The target is a DUF6894 domain-containing protein from an unclassified Rhizobium, and the sequence here may be just one domain of it. The binder is a 124-residue nanobody. Residues are numbered sequentially along each chain, not by an antibody scheme.

Target: MPRYFFDLHRVDSELFDDEGTEFGKPDDAVIEAEVAILEFFVESFKMSKEFDLVGIRICDAAGVLVREVSSRDILANLISPEVISI

Starting nanobody: DVQLVESGGGLVQPGGSLRLSCAYSGSASRANAMDWYRQAPGKERELVAGISWNSRTNADSTNYADSVKGRFTISRDSAKNTVYLQMNSLKPEDTAVYYCNALSYSLSSLDDYWGQGTQVTVSS

Folding the sequences together gives this model.
């Protein structure tokens, strides 16, 4: 299975993923990055800390950028009125 | 298990220099980044400098607080498992306990490790 690397883009720094994780297709890797952003957000909220993750860059084993997942985009979907209309 | 050990602190006159070292071992040896923080009495701990490395490209990325840019330099020696903070043109306001912090990141977790701190005192 292809291996994808999930580099964190933070406000003042970067954290690089040395291990990577295998997924059958790139959409599965994107879903995992979206979940990770939500998990980092919840943890920041629980700890009353500033959320400093701008996004996650997903690269393949050849170093080619597959996708960037924006924290802003993910969090905007979290508070959408359509999500809470039940 | 001791994972981070700072050294190199001491008393120095204004305008002087010091080099801090942070030796890392155990779980901290898998770190993706190392930061130096400082905390003066009665103040909050603040980021001074950071270095992160990309083992896929062999490139290092550095960042500095505005108050130390041009005076402090962070570097690492991966063969010695050590990160350095070269502090030049020291000022009394640089007086603080300096801590190193290691960040170990994978997709599912972000862990950090802290050293015990080393005192830097800048005074006439």
């Amino acid at each position: 299975m292809p291996r994808y690397f999930f580099d964190l883009h933070r406000v003042d720094s970067e954290l690089f993923d040395d291990e990577g994780t295998e997924f059958g297709k790139p959409d599965d890797a994107v879903i995992e990055a979206e979940v990770a952003i939500l998990e980092f957000f919840v943890e920041s909220f629980k700890m009353s800390k500033e959320f400093d993750l701008v996004g996650i860059r997903i690269c393949d084993a050849a170093g080619v950028l597959v996708r960037e997942v924006s924290s802003r985009d993910i969090l905007a979907n979290l508070i959408s009125p359509e999500v809470i209309s039940i | 298990d001791v994972q981070l050990v700072e050294s190199g602190g001491g008393l120095v006159q204004p305008g002087g220099s010091l080099r801090l070292s942070c030796a890392y071992s155990g779980s901290a040896s898998r770190a993706n980044a190392m930061d130096w923080y400082r905390q003066a009495p009665g103040k909050e701990r603040e980021l001074v400098a950071g270095i992160s490395w990309n083992s896929r490209t062999n490139a290092d990325s550095t960042n500095y607080a505005d108050s130390v840019k041009g005076r402090f330099t962070i570097s690492r020696d991966s063969a010695k498992n050590t990160v350095y903070l070269q502090m030049n043109s020291l000022k009394p306001e640089d007086t603080a306990v300096y801590y190193c912090n290691a960040l170990s990141y994978s997709l599912s977790s972000l862990d950090d490790y802290w050293g015990q701190g080393t005192q830097v005192t800048v005074s006439s």

The site spans the target's strand residues F5 to L8, R10 and C59, a loop running from D12 to T21, and helix residues A36, E39 and F40. It mixes hydrophobic side chains with many acidic ones.

All structures and binding effects here are computed predictions, not measurements. Each trial edits the parent, meaning the best design so far.

## Trial 1: neighbours in CDR2

Problem: Is S55->K/R56->H likely to make the binder stickier toward the target?

Solution: No, likely far less sticky, and the parent stays. In the parent, S55 hydrogen-bonds to target D18. R56 lies against target F5, forms a salt bridge with D7 and hydrogen-bonds to the D17 backbone. The variant has no reliable pose. Histidine is shorter than arginine and mostly uncharged, so it may not sustain those links, but the edits are not separated here.

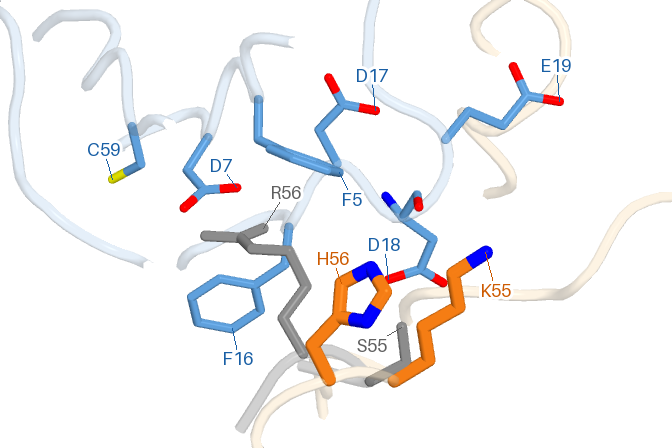
S55->K/R56->H on the parent's pose near target F5, D7, D17 and D18, with old side chains gray, new ones orange and target residues blue. Only one of the repeated predictions is pictured each time, with dashes for its possible hydrogen bonds; a bond that most other predictions lack is treated as absent in the text.

## Trial 2: CDR1 and CDR3

Problem: Would dropping A33->G/Y105->Q/L110->G from the panel mean missing a better binder?

Solution: No, predicted binding declines sharply. The parent's Y105 hydrogen-bonds to the backbone of target F6 and nestles among L8, L15, F16, D17 and F40. Binder L110 covers target L15 and F40, while A33 only grazes L15. The variant cannot be placed with confidence, plausibly because so much hydrophobic surface is gone.

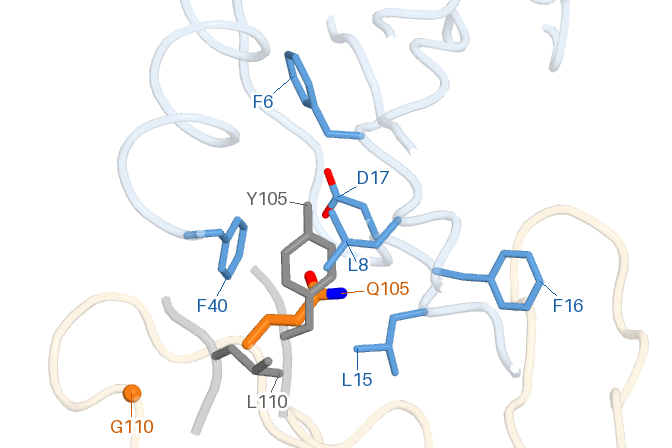
Y105->Q/L110->G on the parent's pose, with target F6, L8, L15, F16 and F40.

## Trial 3: position 53

Problem: Does the W53->F variant outperform the parent at binding?

Solution: Yes, it is predicted to outperform, and it becomes the parent. Both tryptophan and the smaller phenylalanine merely brush target F16 and D18 from CDR2, so the contacts do not explain the gain.

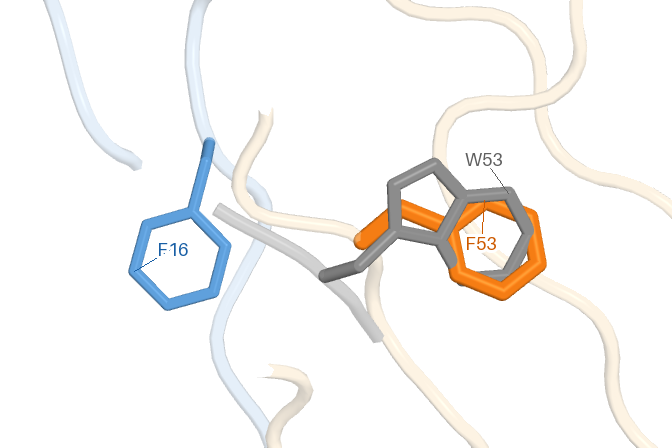
W53->F beside target F16.

## Trial 4: CDR2 and CDR3

Problem: Is S52->R/N54->D/Y105->G a gain-of-affinity combination?

Solution: No, it greatly reduces predicted affinity. The parent's S52 hydrogen-bonds to the backbone of target E14, and both S52 and N54 rest against F16. The variant yields no trustworthy pose. Arginine may crowd the target's loop, aspartate brings negative charge to an acidic region, and glycine removes the Y105 ring. Any of these could contribute.

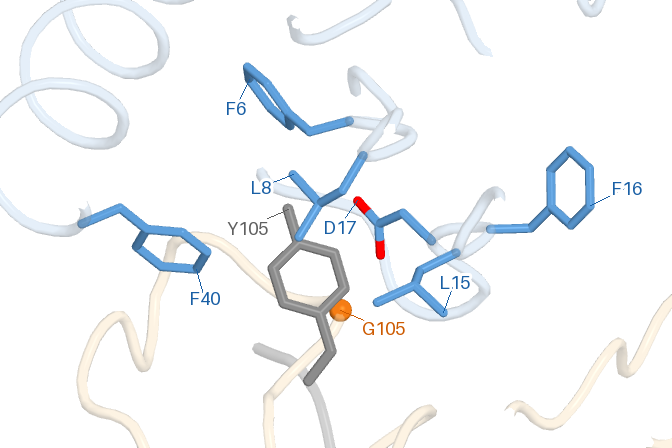
Y105->G among target F6, L8, L15, F16, D17 and F40.

## Trial 5: positions 56 and 110

Problem: What is the net effect on binding when the parent is altered to R56->N/L110->A?

Solution: A large predicted loss, with no dependable pose. Asparagine cannot reproduce the R56 salt bridge to target D7, and alanine offers less than leucine to cover target L15. Either change, or both, could be responsible.

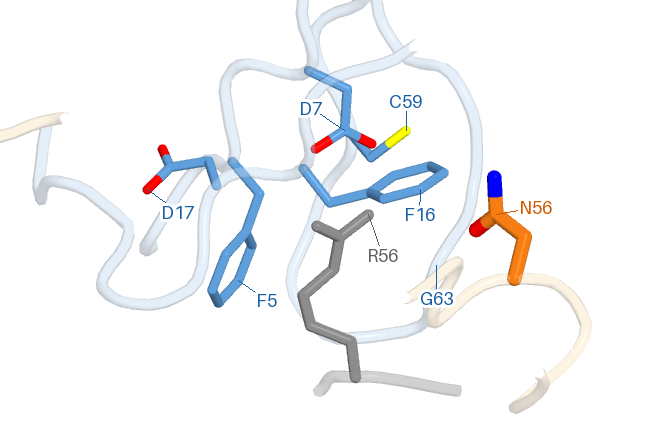
R56->N on the parent's pose, near target F5, D7, F16 and D17.

## Trial 6: positions 52 and 54

Problem: If the binder carried S52->T/N54->D, would its binding get stronger?

Solution: No, it is predicted to weaken greatly. The pose shifts. T52 meets target L15 and gives up serine's contacts with E14 and F16, while D54 still touches F16. Binder N32 and R56 lose their hydrogen bonds to the target backbone, and R56 moves from F5 to F16.

Binder D35 gains a salt bridge with target R10, and binder Y37 meets target K49, but these apparently do not compensate.

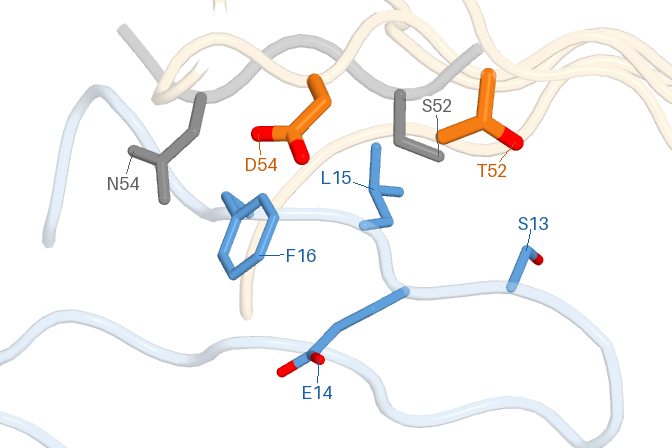
S52->T/N54->D beside target S13, E14, L15 and F16.

## Trial 7: positions 31 and 110

Problem: Is A31->V/L110->I likely to make the binder stickier?

Solution: Yes, likely stickier, and both edits enter the parent. Where L110 touches target L15, I110 reaches L8 and F40 as well, and binder L107 gains contact with target A36. Isoleucine's branching may fit this hydrophobic patch better. Position 31 in CDR1 has no steady target contact before or after, though an indirect contribution cannot be excluded.

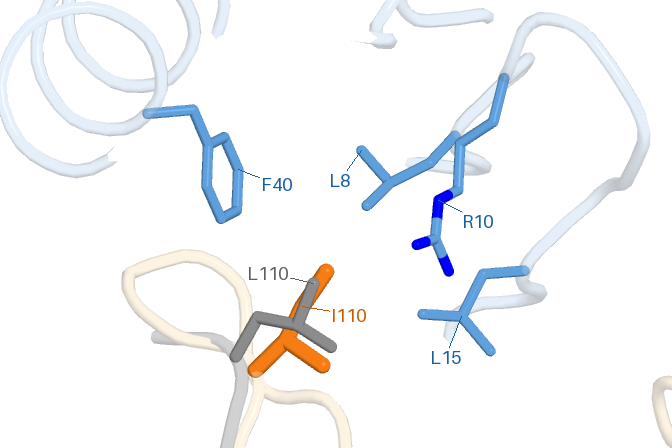
L110->I with target L8, R10, L15 and F40.

## Trial 8: position 54

Problem: Would leaving N54->Y off the panel mean missing a better binder?

Solution: No, predicted binding falls steeply. N54 rests against target F16, and a tyrosine might seem a natural partner for that ring. Yet this edit alone leaves no reliable pose. The position may lack room, or CDR2 may depend on asparagine for its shape.

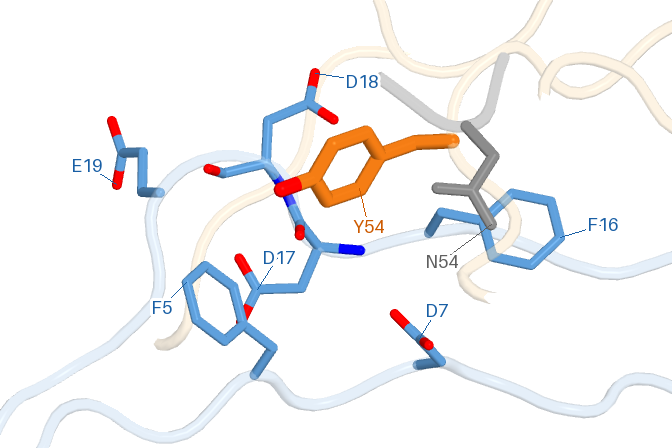
N54->Y on the parent's pose, near target F16, D17 and D18.

## Trial 9: two CDR3 positions

Problem: Does Y105->I/S108->H outperform the parent?

Solution: No, it is predicted to underperform. I105 keeps target L15 but loses tyrosine's contacts with L8, F16 and D17 and its hydrogen bond to the F6 backbone. Binder N32 also loses its bond to target D18.

H108 hydrogen-bonds to target E39, which serine only skims, and binder L103 gains contact with target L15. The losses seem to outweigh these additions.

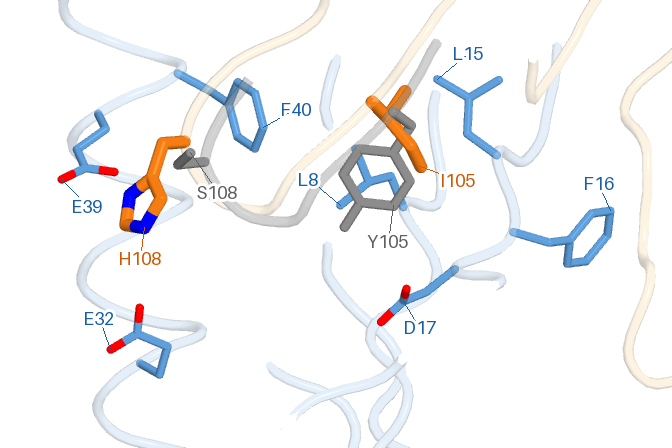
Y105->I/S108->H with target L8, L15, F16, D17 and E39.

## Trial 10: position 106

Problem: Is S106->R a gain-of-affinity substitution?

Solution: No, predicted affinity is about unchanged, and the edit is not kept. S106 in CDR3 has no steady contact, whereas arginine forms a salt bridge with target E19. Binder S108 gains contacts with target A36 and E39, while L107 loses A36. The new charge pair may barely repay the cost of shedding water and fixing a flexible side chain.

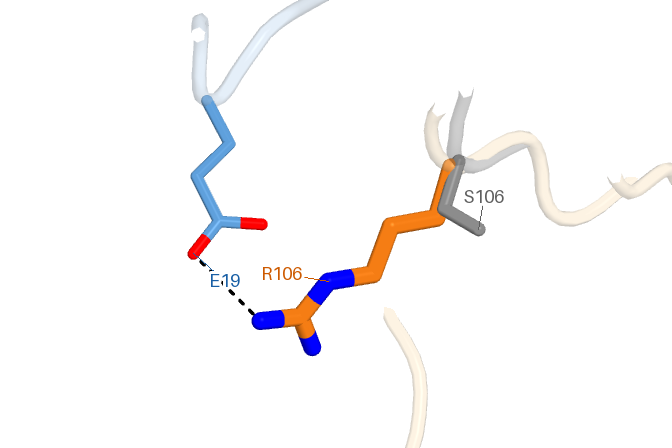
S106->R beside target E19.

## Trial 11: positions 53 and 56

Problem: What is the net effect of F53->R/R56->L on binding?

Solution: A large predicted loss, with no convincing pose. Leucine cannot make arginine's polar links to target D7 and D17. An arginine at 53, where phenylalanine only brushes target F16 and D18, appears to be no substitute, and could itself be harmful.

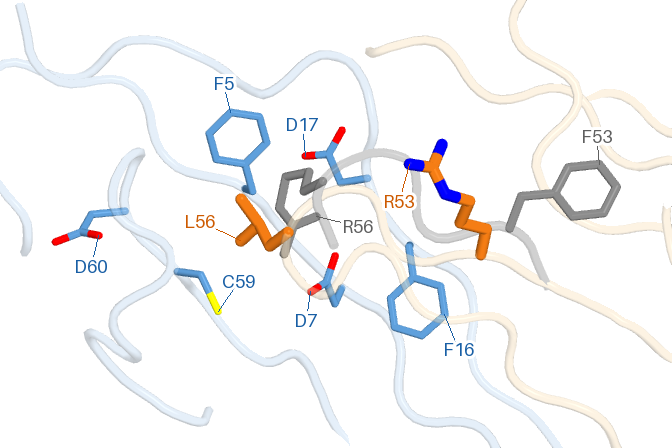
F53->R/R56->L on the parent's pose, with target F5, D7, F16 and D17.

## Trial 12: position 55

Problem: If the binder carried S55->K, would it bind more strongly?

Solution: No, predicted binding stays about the same, so S55 remains. Lysine lies against target D18 and replaces serine's hydrogen bond with a salt bridge, apparently an even trade. This points to R56->H as the damaging edit in trial 1, although the parent has changed since then.

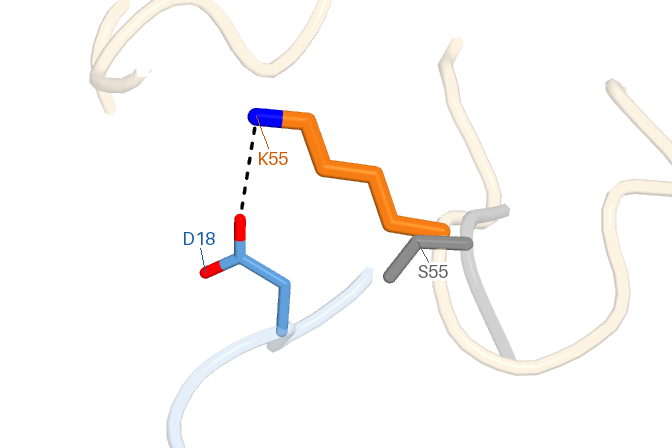
S55->K beside target D18.

## Trial 13: positions 30, 34 and 103

Problem: Is R30->K/M34->I/L103->E likely to make the binder stickier?

Solution: Yes, likely stickier, and all three edits are carried forward. L103 in CDR3 hardly meets target R10, but glutamate forms a salt bridge with it. In CDR1, K30 gives up arginine's contact with target D18, and position 34 has no steady contact either way.

Binder S106 now hydrogen-bonds to target E19. S108 hydrogen-bonds to target E39 and takes over A36 from L107. Pairing with a positive charge on this largely acidic site is a plausible source of the gain, but no variant isolates it.

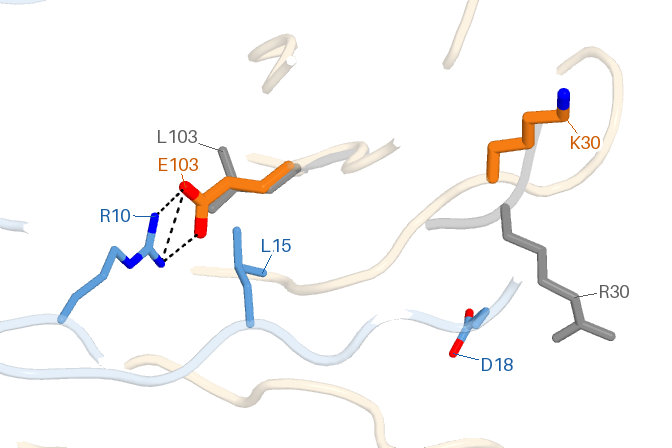
R30->K/L103->E with target R10, L15 and D18.

## Trial 14: position 105

Problem: Would dropping Y105->D mean missing a better binder?

Solution: No, predicted binding is far weaker. Of tyrosine's partners on the target, aspartate retains only L15, losing the F6 backbone, L8, F16 and D17. Binder S106 and S108 also lose their contacts with target E19, A36 and E39. A small, charged side chain probably cannot fill this mostly hydrophobic space or hold the neighbouring CDR3 residues in place.

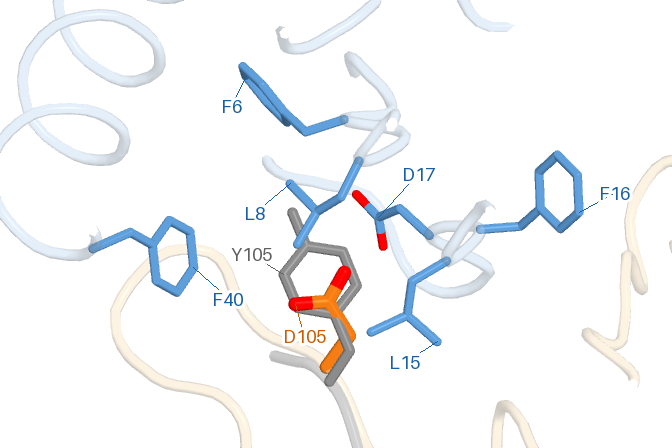
Y105->D among target F6, L8, L15, F16, D17 and F40.

## Trial 15: positions 53, 56 and 105

Problem: Does F53->H/R56->Y/Y105->L outperform the parent?

Solution: No, it is predicted to underperform badly, and its pose is uncertain. Tyrosine at 56 lacks the charge to pair with target D7. Leucine at 105 lacks both the ring and a side-chain group that can bond to the target's F6 backbone. The part played by H53 at the edge of the interface is unknown.

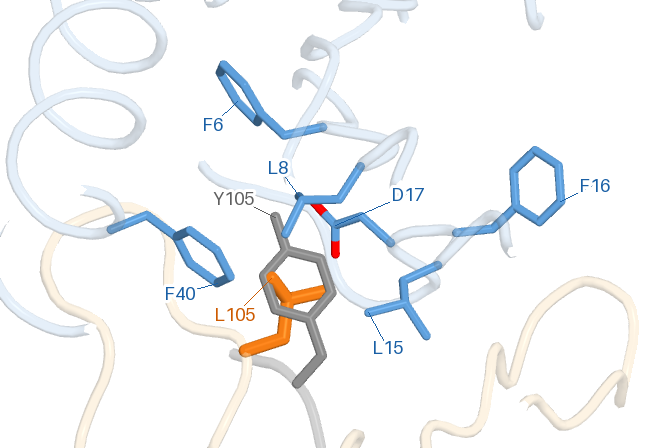
Y105->L with target F6, L8, L15, F16, D17 and F40.

## Trial 16: positions 33, 53 and 103

Problem: Is A33->K/F53->Y/E103->W a gain-of-affinity combination?

Solution: No, predicted affinity drops heavily, and no reliable pose emerges. Tryptophan removes the E103 salt bridge to target R10. Lysine adds length and charge where A33 just skirts target L15, and tyrosine adds a hydroxyl at the lightly contacting position 53. Crowding is plausible, but the effects cannot be separated.

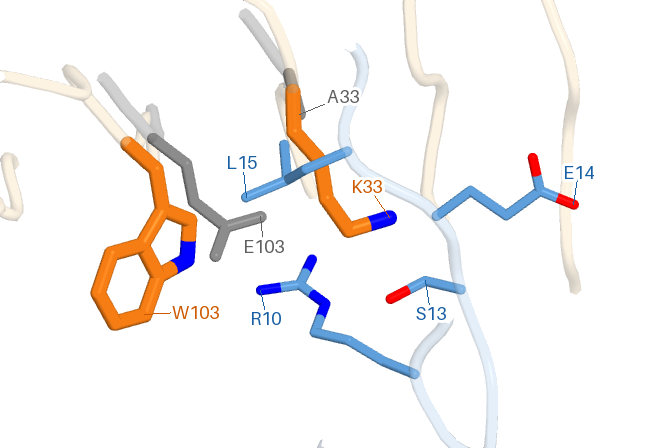
A33->K/E103->W on the parent's pose, near target R10, S13, E14 and L15.

## Trial 17: position 32

Problem: What is the net effect of N32->G on binding?

Solution: A large predicted loss. N32 in CDR1 lies against target L15 and hydrogen-bonds to D18 and the F16 backbone, whereas glycine scarcely reaches L15. The pose shifts, and binder S106 and S108 lose their hold on target E19, A36 and E39. Asparagine therefore seems to help position the whole nanobody.

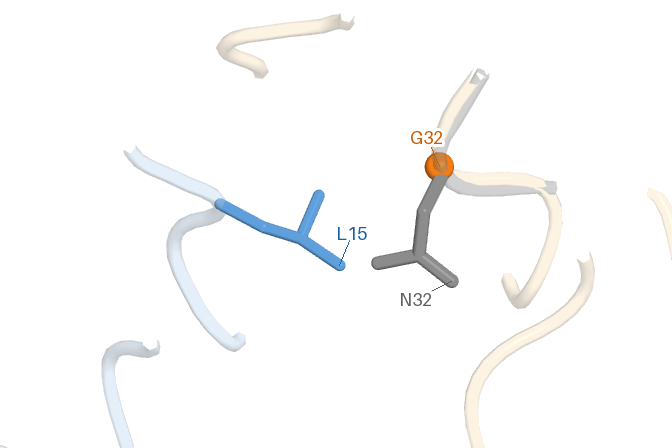
N32->G near target L15, with the parent laid onto the variant's pose.

## Trial 18: positions 54 and 109

Problem: If the binder carried N54->L/S109->L, would its binding get stronger?

Solution: No, it is expected to weaken greatly. In the parent, N54 touches target F16 and S109 only grazes target F40. Leucines might seem to suit those rings, but the variant has no dependable pose. This fits the earlier sensitivity of position 54, though L109 may share the blame.

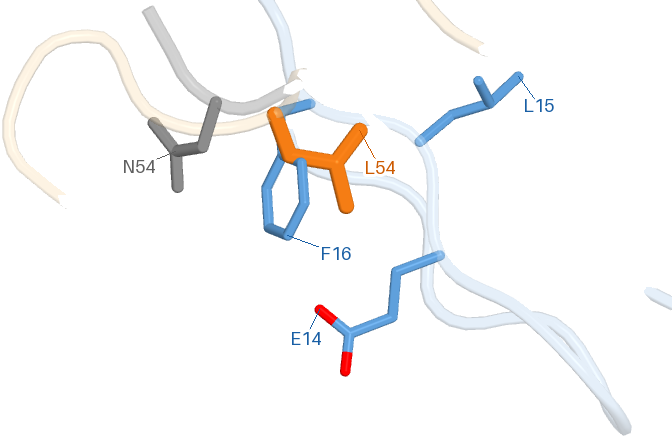
N54->L on the parent's pose, beside target E14, L15 and F16.

## What this target wants

The best design comes from trial 13. It carries R30->K/A31->V/M34->I/W53->F/L103->E/L110->I and is predicted to bind far better than the start, with a confidently modelled interface.

Final nanobody: DVQLVESGGGLVQPGGSLRLSCAYSGSASKVNAIDWYRQAPGKERELVAGISFNSRTNADSTNYADSVKGRFTISRDSAKNTVYLQMNSLKPEDTAVYYCNAESYSLSSIDDYWGQGTQVTVSS

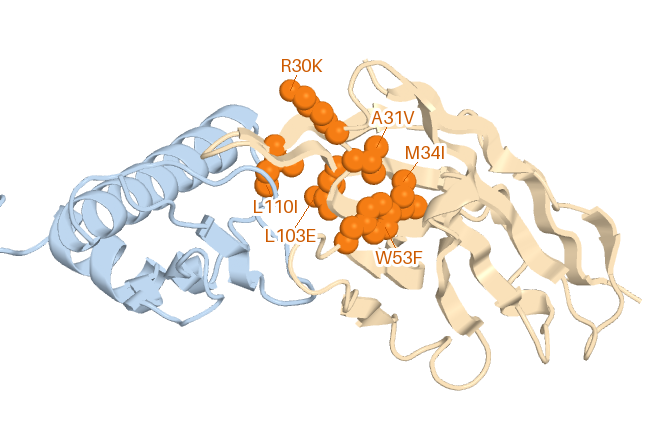
The final complex, with the target pale blue, the binder pale orange and side chains that differ from the start as orange spheres.

The predictions favor a binder that covers the target's hydrophobic L8, L15, F16 and F40 while hydrogen-bonding to the nearby backbone. Tyrosine at binder position 105 does both, and asparagine at 32 holds the target loop at L15, F16 and D18. In CDR2, they favor small, neutral, polar S52 and N54 against target F16, and the long, positive R56 reaching target D7 and D17. S52 and R56 are only ever changed alongside other residues, so their roles are less certain.

Phenylalanine is preferred to tryptophan at binder position 53. Isoleucine at 110 on the hydrophobic patch and glutamate at 103 opposite target R10 both belong to improved combinations. Serine suffices at 55 and 106, where new salt bridges bring no predicted gain.

The predictions argue against stripping the side chain from binder position 32, replacing Y105 or R56, and putting bulky or acidic residues at 52 and 54. Added contacts seem to help only when these central interactions survive.